The target is a bacterial putative restriction endonuclease domain-containing protein.

Target sequence: MNLTIKDVERLQQNLQEEQHDYQIELQEGHILLMGPSDIESSEIGAQLIFLLKLWVNPRKLGRIFDSSGGFIMPNSDLRAPDVSFVAAARLKRTLRDFAELVPDLVVEIKSKTDRISKLEEKVKLFLELGARVGMLINPDELTVIVYRLHGEVEVLAGEDKLTIVELFPGWEVAISELWPPVFE

Starting nanobody, numbered sequentially along the chain: QVQLQESGGGLVMTGGSLRLSCAVSGRTRLINQLAWFRQAPGKEREFVSGMLPLLEKTYSADSVKDRFTISRDKTKNTVYLQMNSLKPEDTAVYYCAALTGGYITTEFRPEDYNYWGQGTQVTVSS

This is the structural model for those sequences.
Amino acid sequence: MNLTIKDVERLQQNLQEEQHDYQIELQEGHILLMGPSDIESSEIGAQLIFLLKLWVNPRKLGRIFDSSGGFIMPNSDLRAPDVSFVAAARLKRTLRDFAELVPDLVVEIKSKTDRISKLEEKVKLFLELGARVGMLINPDELTVIVYRLHGEVEVLAGEDKLTIVELFPGWEVAISELWPPVFE
Amino acid sequence: QVQLQESGGGLVMTGGSLRLSCAVSGRTRLINQLAWFRQAPGKEREFVSGMLPLLEKTYSADSVKDRFTISRDKTKNTVYLQMNSLKPEDTAVYYCAALTGGYITTEFRPEDYNYWGQGTQVTVSS
């Protein structure tokens, strides 16, 4: 028997009683509790959000979310992508709840324990469910893979420019800007 | 480390009742499943009744679901199996088990469990 969003809400209430900080997803009727991410993937996510907000916020294009935001998918999954964007027209005011929509952009950032093939499956699932663009950021290979509709896949590395013209016409950043710096 | 200790087994007549207890100790935070399994001679260990403690939901195998009830006393960290209307085919060693880590699911598969008690014998005579 599959677990549901109601079960996730009950779990959240019970974990709050014990004051635990867990991230919760609902994947095909199973609940996954996730602890904190490694700080590398977290830093890359923060950097991407910053670069996106520099463009998105002045132009009022929509909303950007970090890894804590929950989205209820058409297949009844509850997913929290590492970075997401929702166009302004689709969510004119924010919610004090999970959002019943698939983000326009979904980004997954590979952590130390992730398997790249599983992340690719996740990104492709988001596209099947309604996302317009998916991204897979792999710090192990220093690559960004952009997935678009109809099987289009673009692999970026080095000083290649990341563009997402479907959502952010005129925006571009070099892939090299995403990686955590080394300080002296 | 989770430690499990069963008690309450014994000999009972067909139609009778018995209540098994399982004391749960050690690092008991975030147990995904607590369950009773049983094993009759020459047979594989099978699911009897289980629960998802974090969701406070309970489940029983079809063969026992109108007769057996799993419950928990949080203050004593004890899990119970109330067995009513016992039949000779209920004769088995009953094991308490705990599953930590991984996904929370409604499937209670013995191969997934990482902690087991020693077992307690239940014998139902005609």
């Amino acid at each position: 028997m599959n677990l549901t969003i109601k079960d996730v809400e009950r779990l959240q209430q019970n974990l709050q009683e014990e004051q635990h900080d867990y991230q919760i997803e609902l994947q095909e009727g199973h609940i996954l509790l996730m602890g904190p991410s490694d700080i590398e993937s977290s830093e890359i996510g923060a950097q991407l959000i910053f670069l996106l907000k520099l463009w998105v916020n002045p132009r009022k294009l929509g909303r950007i979310f970090d890894s804590s935001g929950g989205f209820i998918m058409p297949n009844s999954d509850l997913r929290a992508p590492d970075v997401s964007f929702v166009a302004a027209a689709r969510l004119k005011r924010t919610l004090r709840d999970f959002a019943e929509l698939v983000p326009d952009l979904v980004v997954e950032i590979k952590s130390k324990t992730d398997r790249i093939s599983k992340l690719e499956e996740k990104v492709k699932l988001f596209l099947e469910l309604g996302a317009r663009v998916g991204m897979l950021i792999n710090p192990d290979e220093l690559t960004v893979i952009v997935y678009r509709l109809h099987g289009e896949v673009e692999v970026l590395a080095g000083e290649d420019k990341l563009t997402i013209v479907e959502l952010f016409p005129g925006w571009e950043v070099a892939i090299s800007e995403l990686w955590p710096p080394v300080f002296e | 480390q989770v430690q499990l200790q069963e008690s309450g087994g014994g000999l009972v007549m067909t139609g009778g009742s018995l209540r098994l207890s399982c004391a749960v100790s050690g690092r008991t935070r975030l147990i995904n499943q607590l369950a009773w399994f049983r094993q009759a001679p020459g047979k594989e260990r099978e699911f009897v009744s289980g629960m998802l403690p974090l969701l406070e939901k309970t489940y029983s195998a079809d063969s026992v679901k109108d007769r057996f009830t799993i419950s928990r006393d949080k203050t004593k960290n004890t899990v119970y199996l109330q067995m009513n209307s016992l039949k000779p085919e209920d004769t088995a060693v009953y094991y308490c088990a705990a599953l930590t880590g991984g996904y929370i699911t409604t499937e209670f598969r013995p191969e997934d469990y990482n902690y087991w008690g020693q077992g307690t014998q239940v014998t139902v005579s005609s």

All structures and changes in binding described here are computational predictions, and none has been checked by experiment.

## L30W

The mutation L30W, in CDR1 of the nanobody, is predicted to weaken binding. The original leucine rests against Y22 in a target loop, and tryptophan meets the same residue without finding a new partner. The contacts do not explain the decline, although the larger, more rigid side chain may be harder to accommodate. The starting design remains the parent, the best design so far, on which each new variant is built.

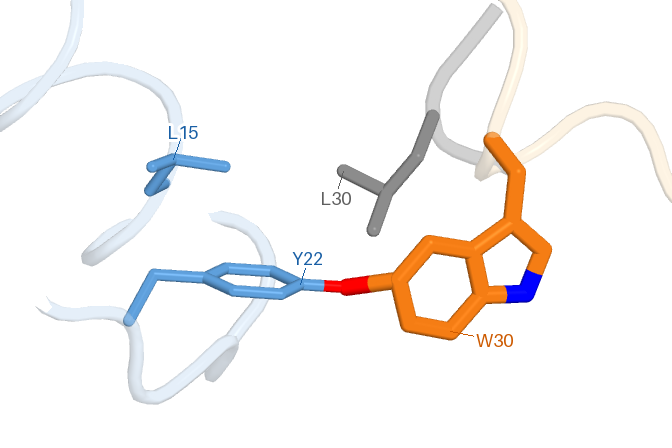
L30W beside target L15 and Y22, with the old side chain in gray, the new one in orange and target residues in blue. Dashes in these pictures mark polar contacts in a single prediction; some don't hold up in repeat predictions, and the text doesn't count them.

## I104F

With I104F in CDR3, predicted binding is essentially unchanged. The parent's isoleucine forms a backbone hydrogen bond with target I31 and lies against I31 and L33, both in a strand. Phenylalanine preserves these interactions and also reaches target L11, so this hydrophobic surface appears to accept a larger nonpolar group. Nearby, binder G102 gains a backbone hydrogen bond with target L33, while binder Y103 trades its hydrogen bond to Q27 for one to H30 and leaves L32. The mutation is not retained.

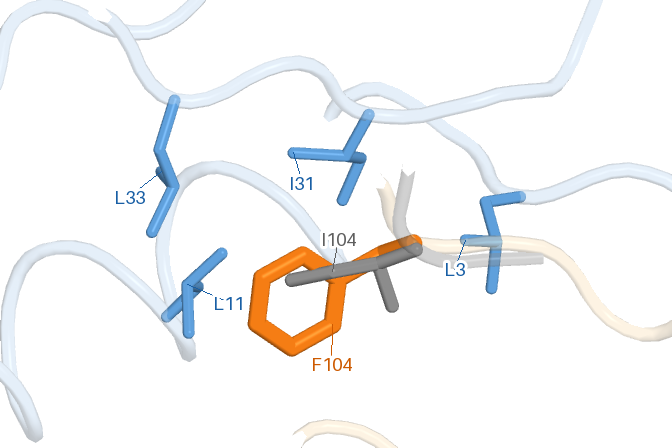
I104F with target L3, L11, I31 and L33.

## I104T

I104T is far inferior to the parent by the score. The complex can no longer be modelled with confidence, so no new contacts can be assigned. Threonine shares the branched shape of isoleucine but is smaller and carries a hydroxyl. It probably covers target I31 and L33 less well while bringing a polar group onto a nonpolar surface. Isoleucine stays.

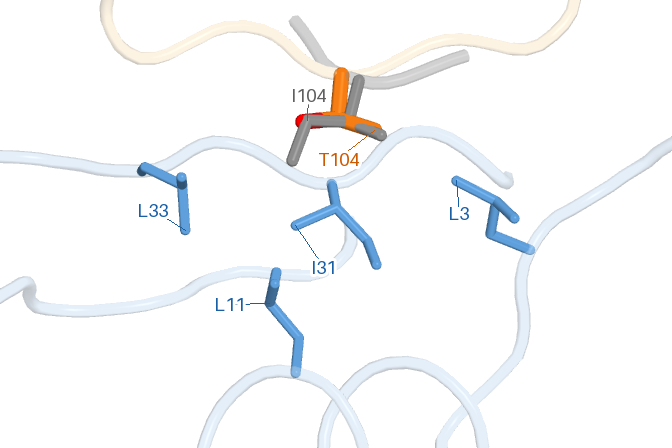
I104T with target L3, L11, I31 and L33.

## Y103T

The neighboring CDR3 mutation Y103T leaves predicted binding about where it was. Tyrosine donates or accepts a hydrogen bond at target Q27 and leans on H30 and L32, whereas threonine only grazes H30, I31 and L32. Meanwhile, binder G102 forms a backbone hydrogen bond with target L33, and binder I104 reaches target L11. Either these gains compensate or the ring contributes little. The parent is kept.

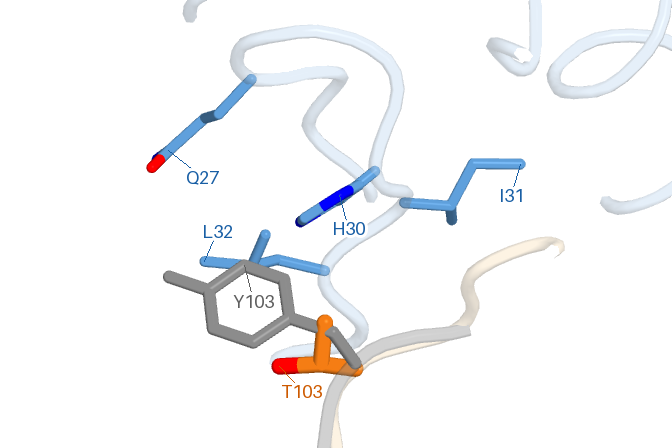
Y103T with target Q27, H30, I31 and L32.

## T106M

By the score, T106M in CDR3 is equivalent to the parent. Threonine hydrogen-bonds to the backbone of target M1 and contacts both M1 and L3. Methionine has no hydroxyl and loses that bond, but still lies against both residues. The bond therefore seems dispensable, at least when a longer nonpolar side chain takes its place. The mutation is set aside.

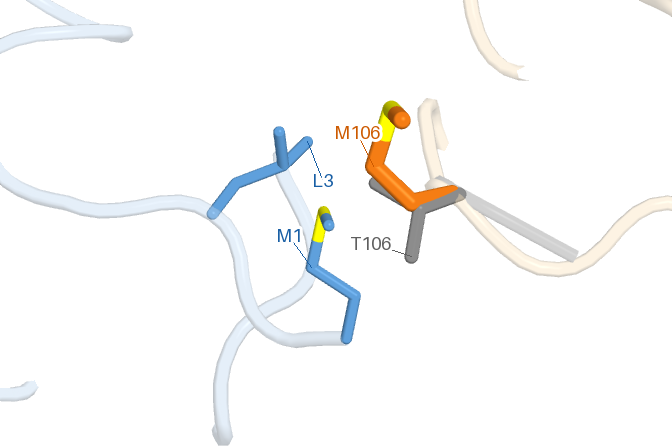
T106M beside target M1 and L3.

## Y103R

Y103R makes no appreciable difference to predicted binding. Arginine hydrogen-bonds to target H30 in place of the tyrosine's partner Q27 and keeps the contact with L32. Binder G102 again pairs with the backbone of target L33. Tolerance of both a small polar residue and a long cationic one suggests that this position is only loosely constrained. The parent is unchanged.

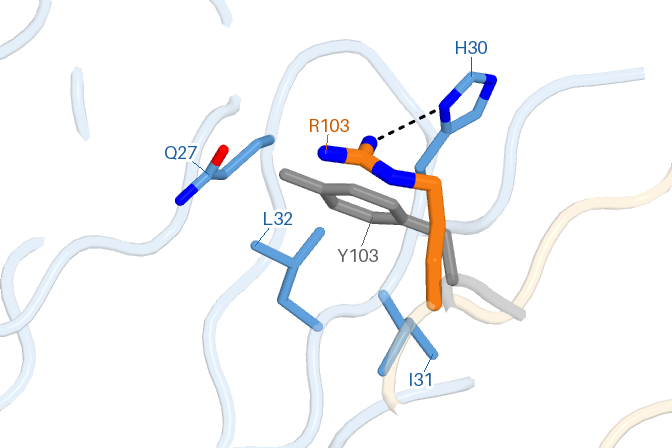
Y103R with target Q27, H30, I31 and L32.

## R29N, L55I and Y103E

The variant combining R29N in CDR1, L55I in CDR2 and Y103E in CDR3 is level with the parent by the score. Asparagine 29 gives up the arginine's hydrogen bond to target H20. Isoleucine 55 stays against target L3 and D7 and touches R10, but loses the leucine's contact with L11 and its backbone hydrogen bond to R10. Glutamate 103 replaces the tyrosine's interactions with a hydrogen bond to target H30, and binder K74 gains a salt bridge with target E18. Gains and losses may cancel, so no individual effect can be read. None of these mutations is carried forward.

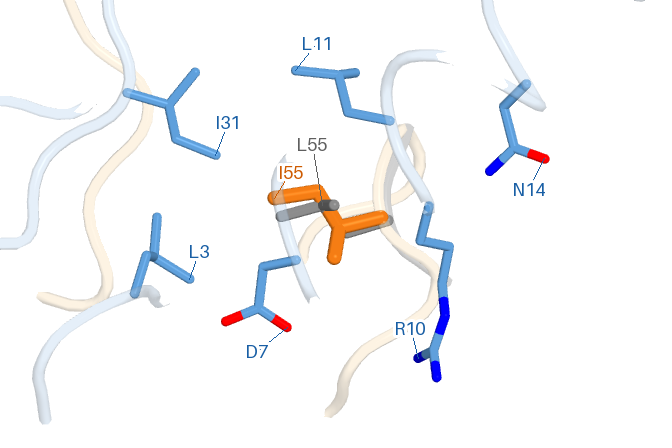
L55I with target L3, D7, R10, L11, N14 and I31.

## I104R

I104R is predicted to weaken binding severely. As with threonine, no reliable bound arrangement emerges. Arginine would place a charge where isoleucine covers target I31 and L33, and removing that charge from water is likely to be costly. Since phenylalanine is tolerated while both a small polar and a large charged residue fare badly, hydrophobicity appears to matter more here than exact size. The mutation is rejected.

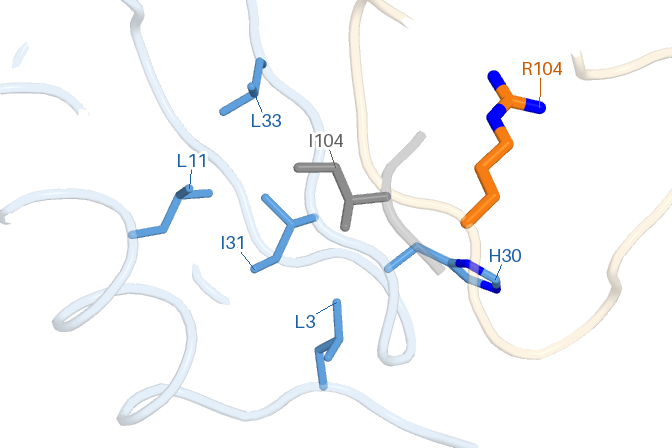
I104R with target L3, L11, H30, I31 and L33.

## G102L

G102L, in CDR3, is predicted to strengthen binding. The parent's glycine has no persistent contact with the target. Leucine settles against target Y22 and L33 and forms a backbone hydrogen bond with L33, extending the pairing that binder I104 makes with the same strand. Binder Y103 loses its bond to target Q27. The gain could come from the added nonpolar contact, or from replacing a flexible glycine with a residue that steadies the loop. This variant becomes the parent.

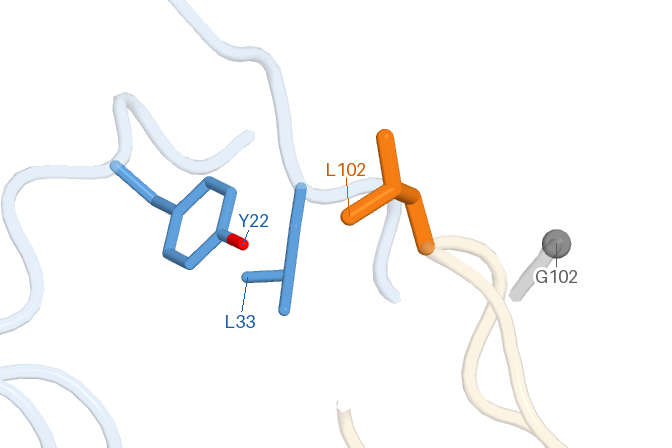
G102L beside target Y22 and L33.

## L102S

Against the new parent, L102S has little effect on predicted binding. Serine loses the side-chain contacts with target Y22 and L33 but preserves the backbone bond to L33. Binder I104 gains contacts with target L3 and L11, while binder Y103 moves off target H30.

Leucine's bulk is therefore not required, and the advantage over glycine may lie in a better-ordered backbone. The hydrogen bond alone is an incomplete explanation, because glycine also forms it in several earlier variants without benefit. Leucine is retained.

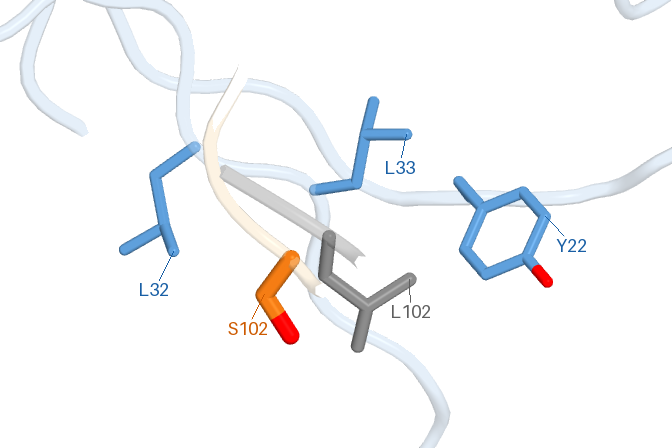
L102S with target Y22, L32 and L33.

## L30F, I104M and T106R

Together, L30F, I104M and T106R give a variant that is inferior by the score. Phenylalanine 30 meets target Y22 just as leucine does. Methionine 104 keeps the backbone bond and side-chain contact with target I31, but exchanges L33 for L11. Arginine 106 remains against target M1 and L3 without the threonine's hydrogen bond. The decline echoes the earlier aromatic substitution at binder position 30, yet the lost L33 contact or the new charge near nonpolar residues could equally be responsible. All three mutations are discarded.

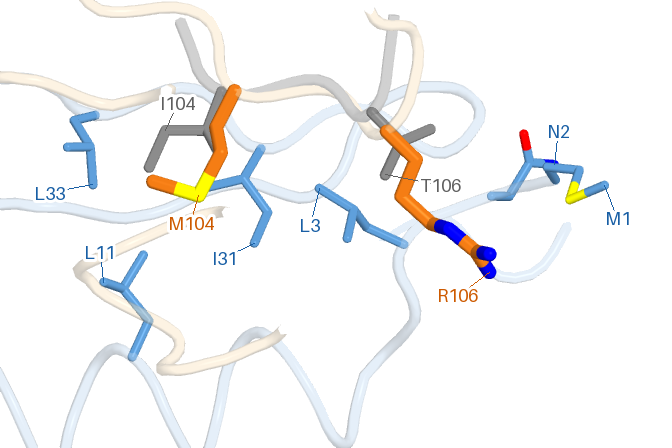
I104M and T106R with target M1, N2, L3, L11, I31 and L33.

## Y59F

Predicted binding is indifferent to Y59F in CDR2. The tyrosine only brushes target M1 and L3, and without its hydroxyl the ring has no lasting contact with the target. This is consistent with a peripheral position whose hydroxyl adds little. The parent keeps its tyrosine.

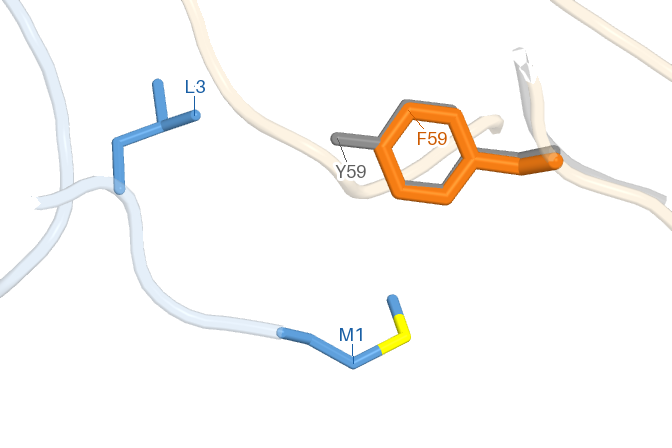
Y59F near target M1 and L3.

## R29S, L102I and Y103I

The combination of R29S, L102I and Y103I is neither superior nor inferior by the score. Binder R29 is already disengaged from the target in this parent, and serine is too. Isoleucine 102 maintains the backbone bond and side-chain contact with target L33, while touching L32 instead of Y22. Isoleucine 103 only skims the strand on which tyrosine rests, and binder I104 adds a contact with target L11. Once more, the backbone pairing survives a change of side chains. The variant is not adopted.

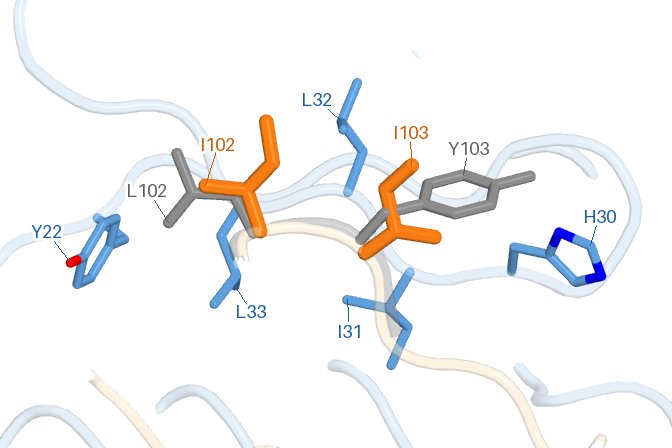
L102I and Y103I with target Y22, H30, I31, L32 and L33.

## N32V

N32V, in CDR1, is superior to the parent by the score. Neither asparagine nor valine engages the target consistently, so the contacts offer no explanation. Valine is nonpolar and restricts the backbone more than asparagine, and it might help organize the nanobody's own loops, but this is conjecture. The new parent carries both G102L and N32V.

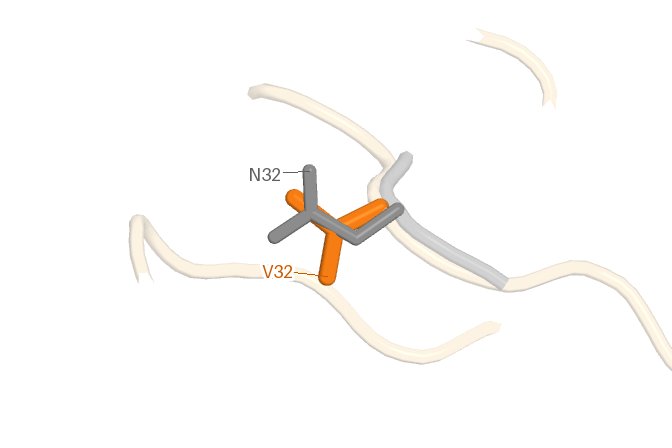
N32V, with no target residue close enough to be drawn.

## Y103T after N32V

In this background, Y103T again produces no clear shift in predicted binding. The tyrosine now rests only against target H30, and threonine makes glancing contact with H30, I31 and L32. No compensating contacts appear this time, which supports the view that the ring contributes little. The parent stands.

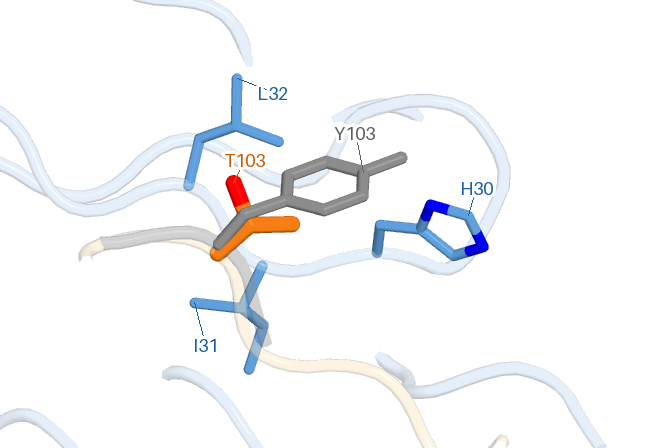
Y103T with target H30, I31 and L32.

## L54Y, L55V and T106S

Introducing L54Y and L55V in CDR2 along with T106S in CDR3 is predicted to strengthen binding. Leucine 54 contacts target L11 and hydrogen-bonds through its backbone to N14. Tyrosine keeps both interactions, adds a backbone hydrogen bond with L11, spreads along the target helix over N14, L15 and E18, and hydrogen-bonds to E18. A ring tipped with a hydroxyl suits this mixture of nonpolar and acidic surface.

The other two side chains shrink. Valine 55 holds on to target D7 and L11, but loses L3 and the backbone bond to R10. Serine 106 keeps the bond to the backbone of target M1 and also releases L3. Binder L52 now contacts target L3, and binder E56 lies against target R10 and hydrogen-bonds to N14. The tyrosine is a plausible source of the gain, but no variant isolates it. All three mutations pass into the parent.

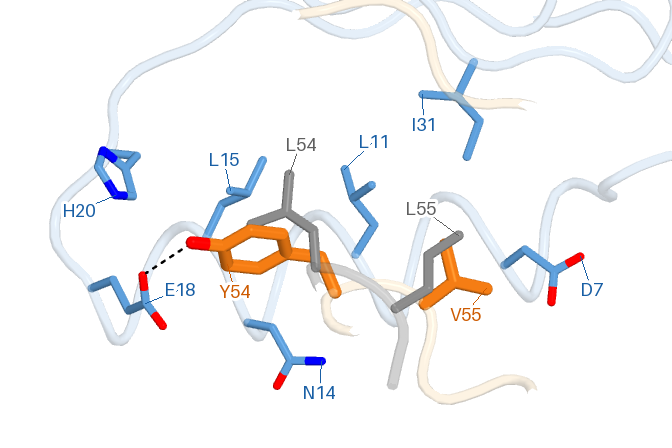
L54Y and L55V with target D7, L11, N14, L15, E18, H20 and I31.

## Y103T with the altered CDR2

Applied to this parent, Y103T is neutral by the score. Tyrosine here both contacts and hydrogen-bonds to target H30, whereas threonine rests against L32. Binder I104 also loses its contact with target L33, without an evident penalty. The mutation is not kept.

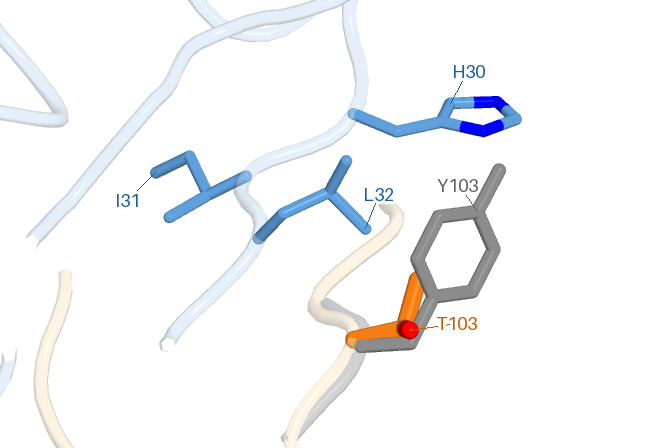
Y103T beside target H30, I31 and L32.

## Y103S

Y103S likewise leaves predicted binding much the same. Serine gives up the tyrosine's interactions with target H30 and makes only marginal contact with I31 and L32. Side chains along an extended segment point in alternating directions, which may explain why binder position 103 is so permissive while position 104 is selective. Tyrosine remains.

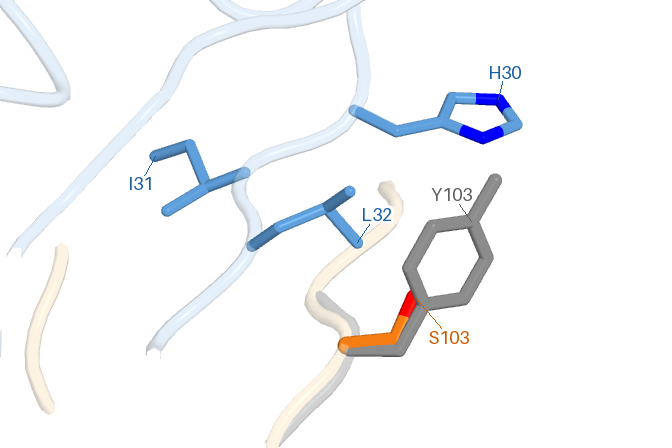
Y103S beside target H30, I31 and L32.

## The final design and what the predictions favor

The best design carries N32V, L54Y, L55V, G102L and T106S. It is far superior to the starting nanobody by the score, and its interface is modelled with confidence.

Final sequence: QVQLQESGGGLVMTGGSLRLSCAVSGRTRLIVQLAWFRQAPGKEREFVSGMLPYVEKTYSADSVKDRFTISRDKTKNTVYLQMNSLKPEDTAVYYCAALTGLYITSEFRPEDYNYWGQGTQVTVSS

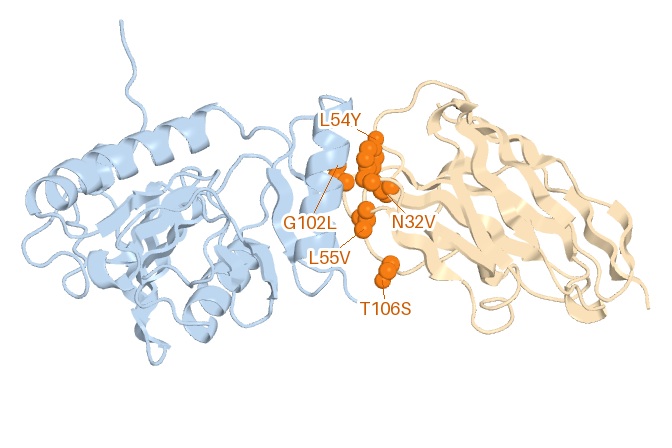
The final complex, with the target in pale blue, the binder in pale orange and side chains that differ from the start as orange spheres.

The predictions favor a binder that engages both the target's strand and its helix. At the strand, CDR3 positions 102 and 104 pair with the backbones of target L33 and I31. Position 104 calls for a substantial hydrophobic side chain, such as isoleucine or phenylalanine. At position 102, leucine is preferred to glycine, with serine doing about as well. Position 103 accepts varied sizes and charges, and position 106 tolerates the loss of its hydrogen bond.

At the helix, the favored CDR2 arrangement, supported only as a combination with S106, places tyrosine at 54 along target L11 to E18 and valine at 55. Binder E56 hydrogen-bonds to target N14, and binder K57 forms a salt bridge with target D7. In CDR1, leucine at 30 lies against target L15, H20 and Y22, and valine is favored at 32 despite lying outside the interface. The substitutions to avoid are polar or charged residues at binder position 104 and, less severely, tryptophan and possibly other aromatic residues at position 30.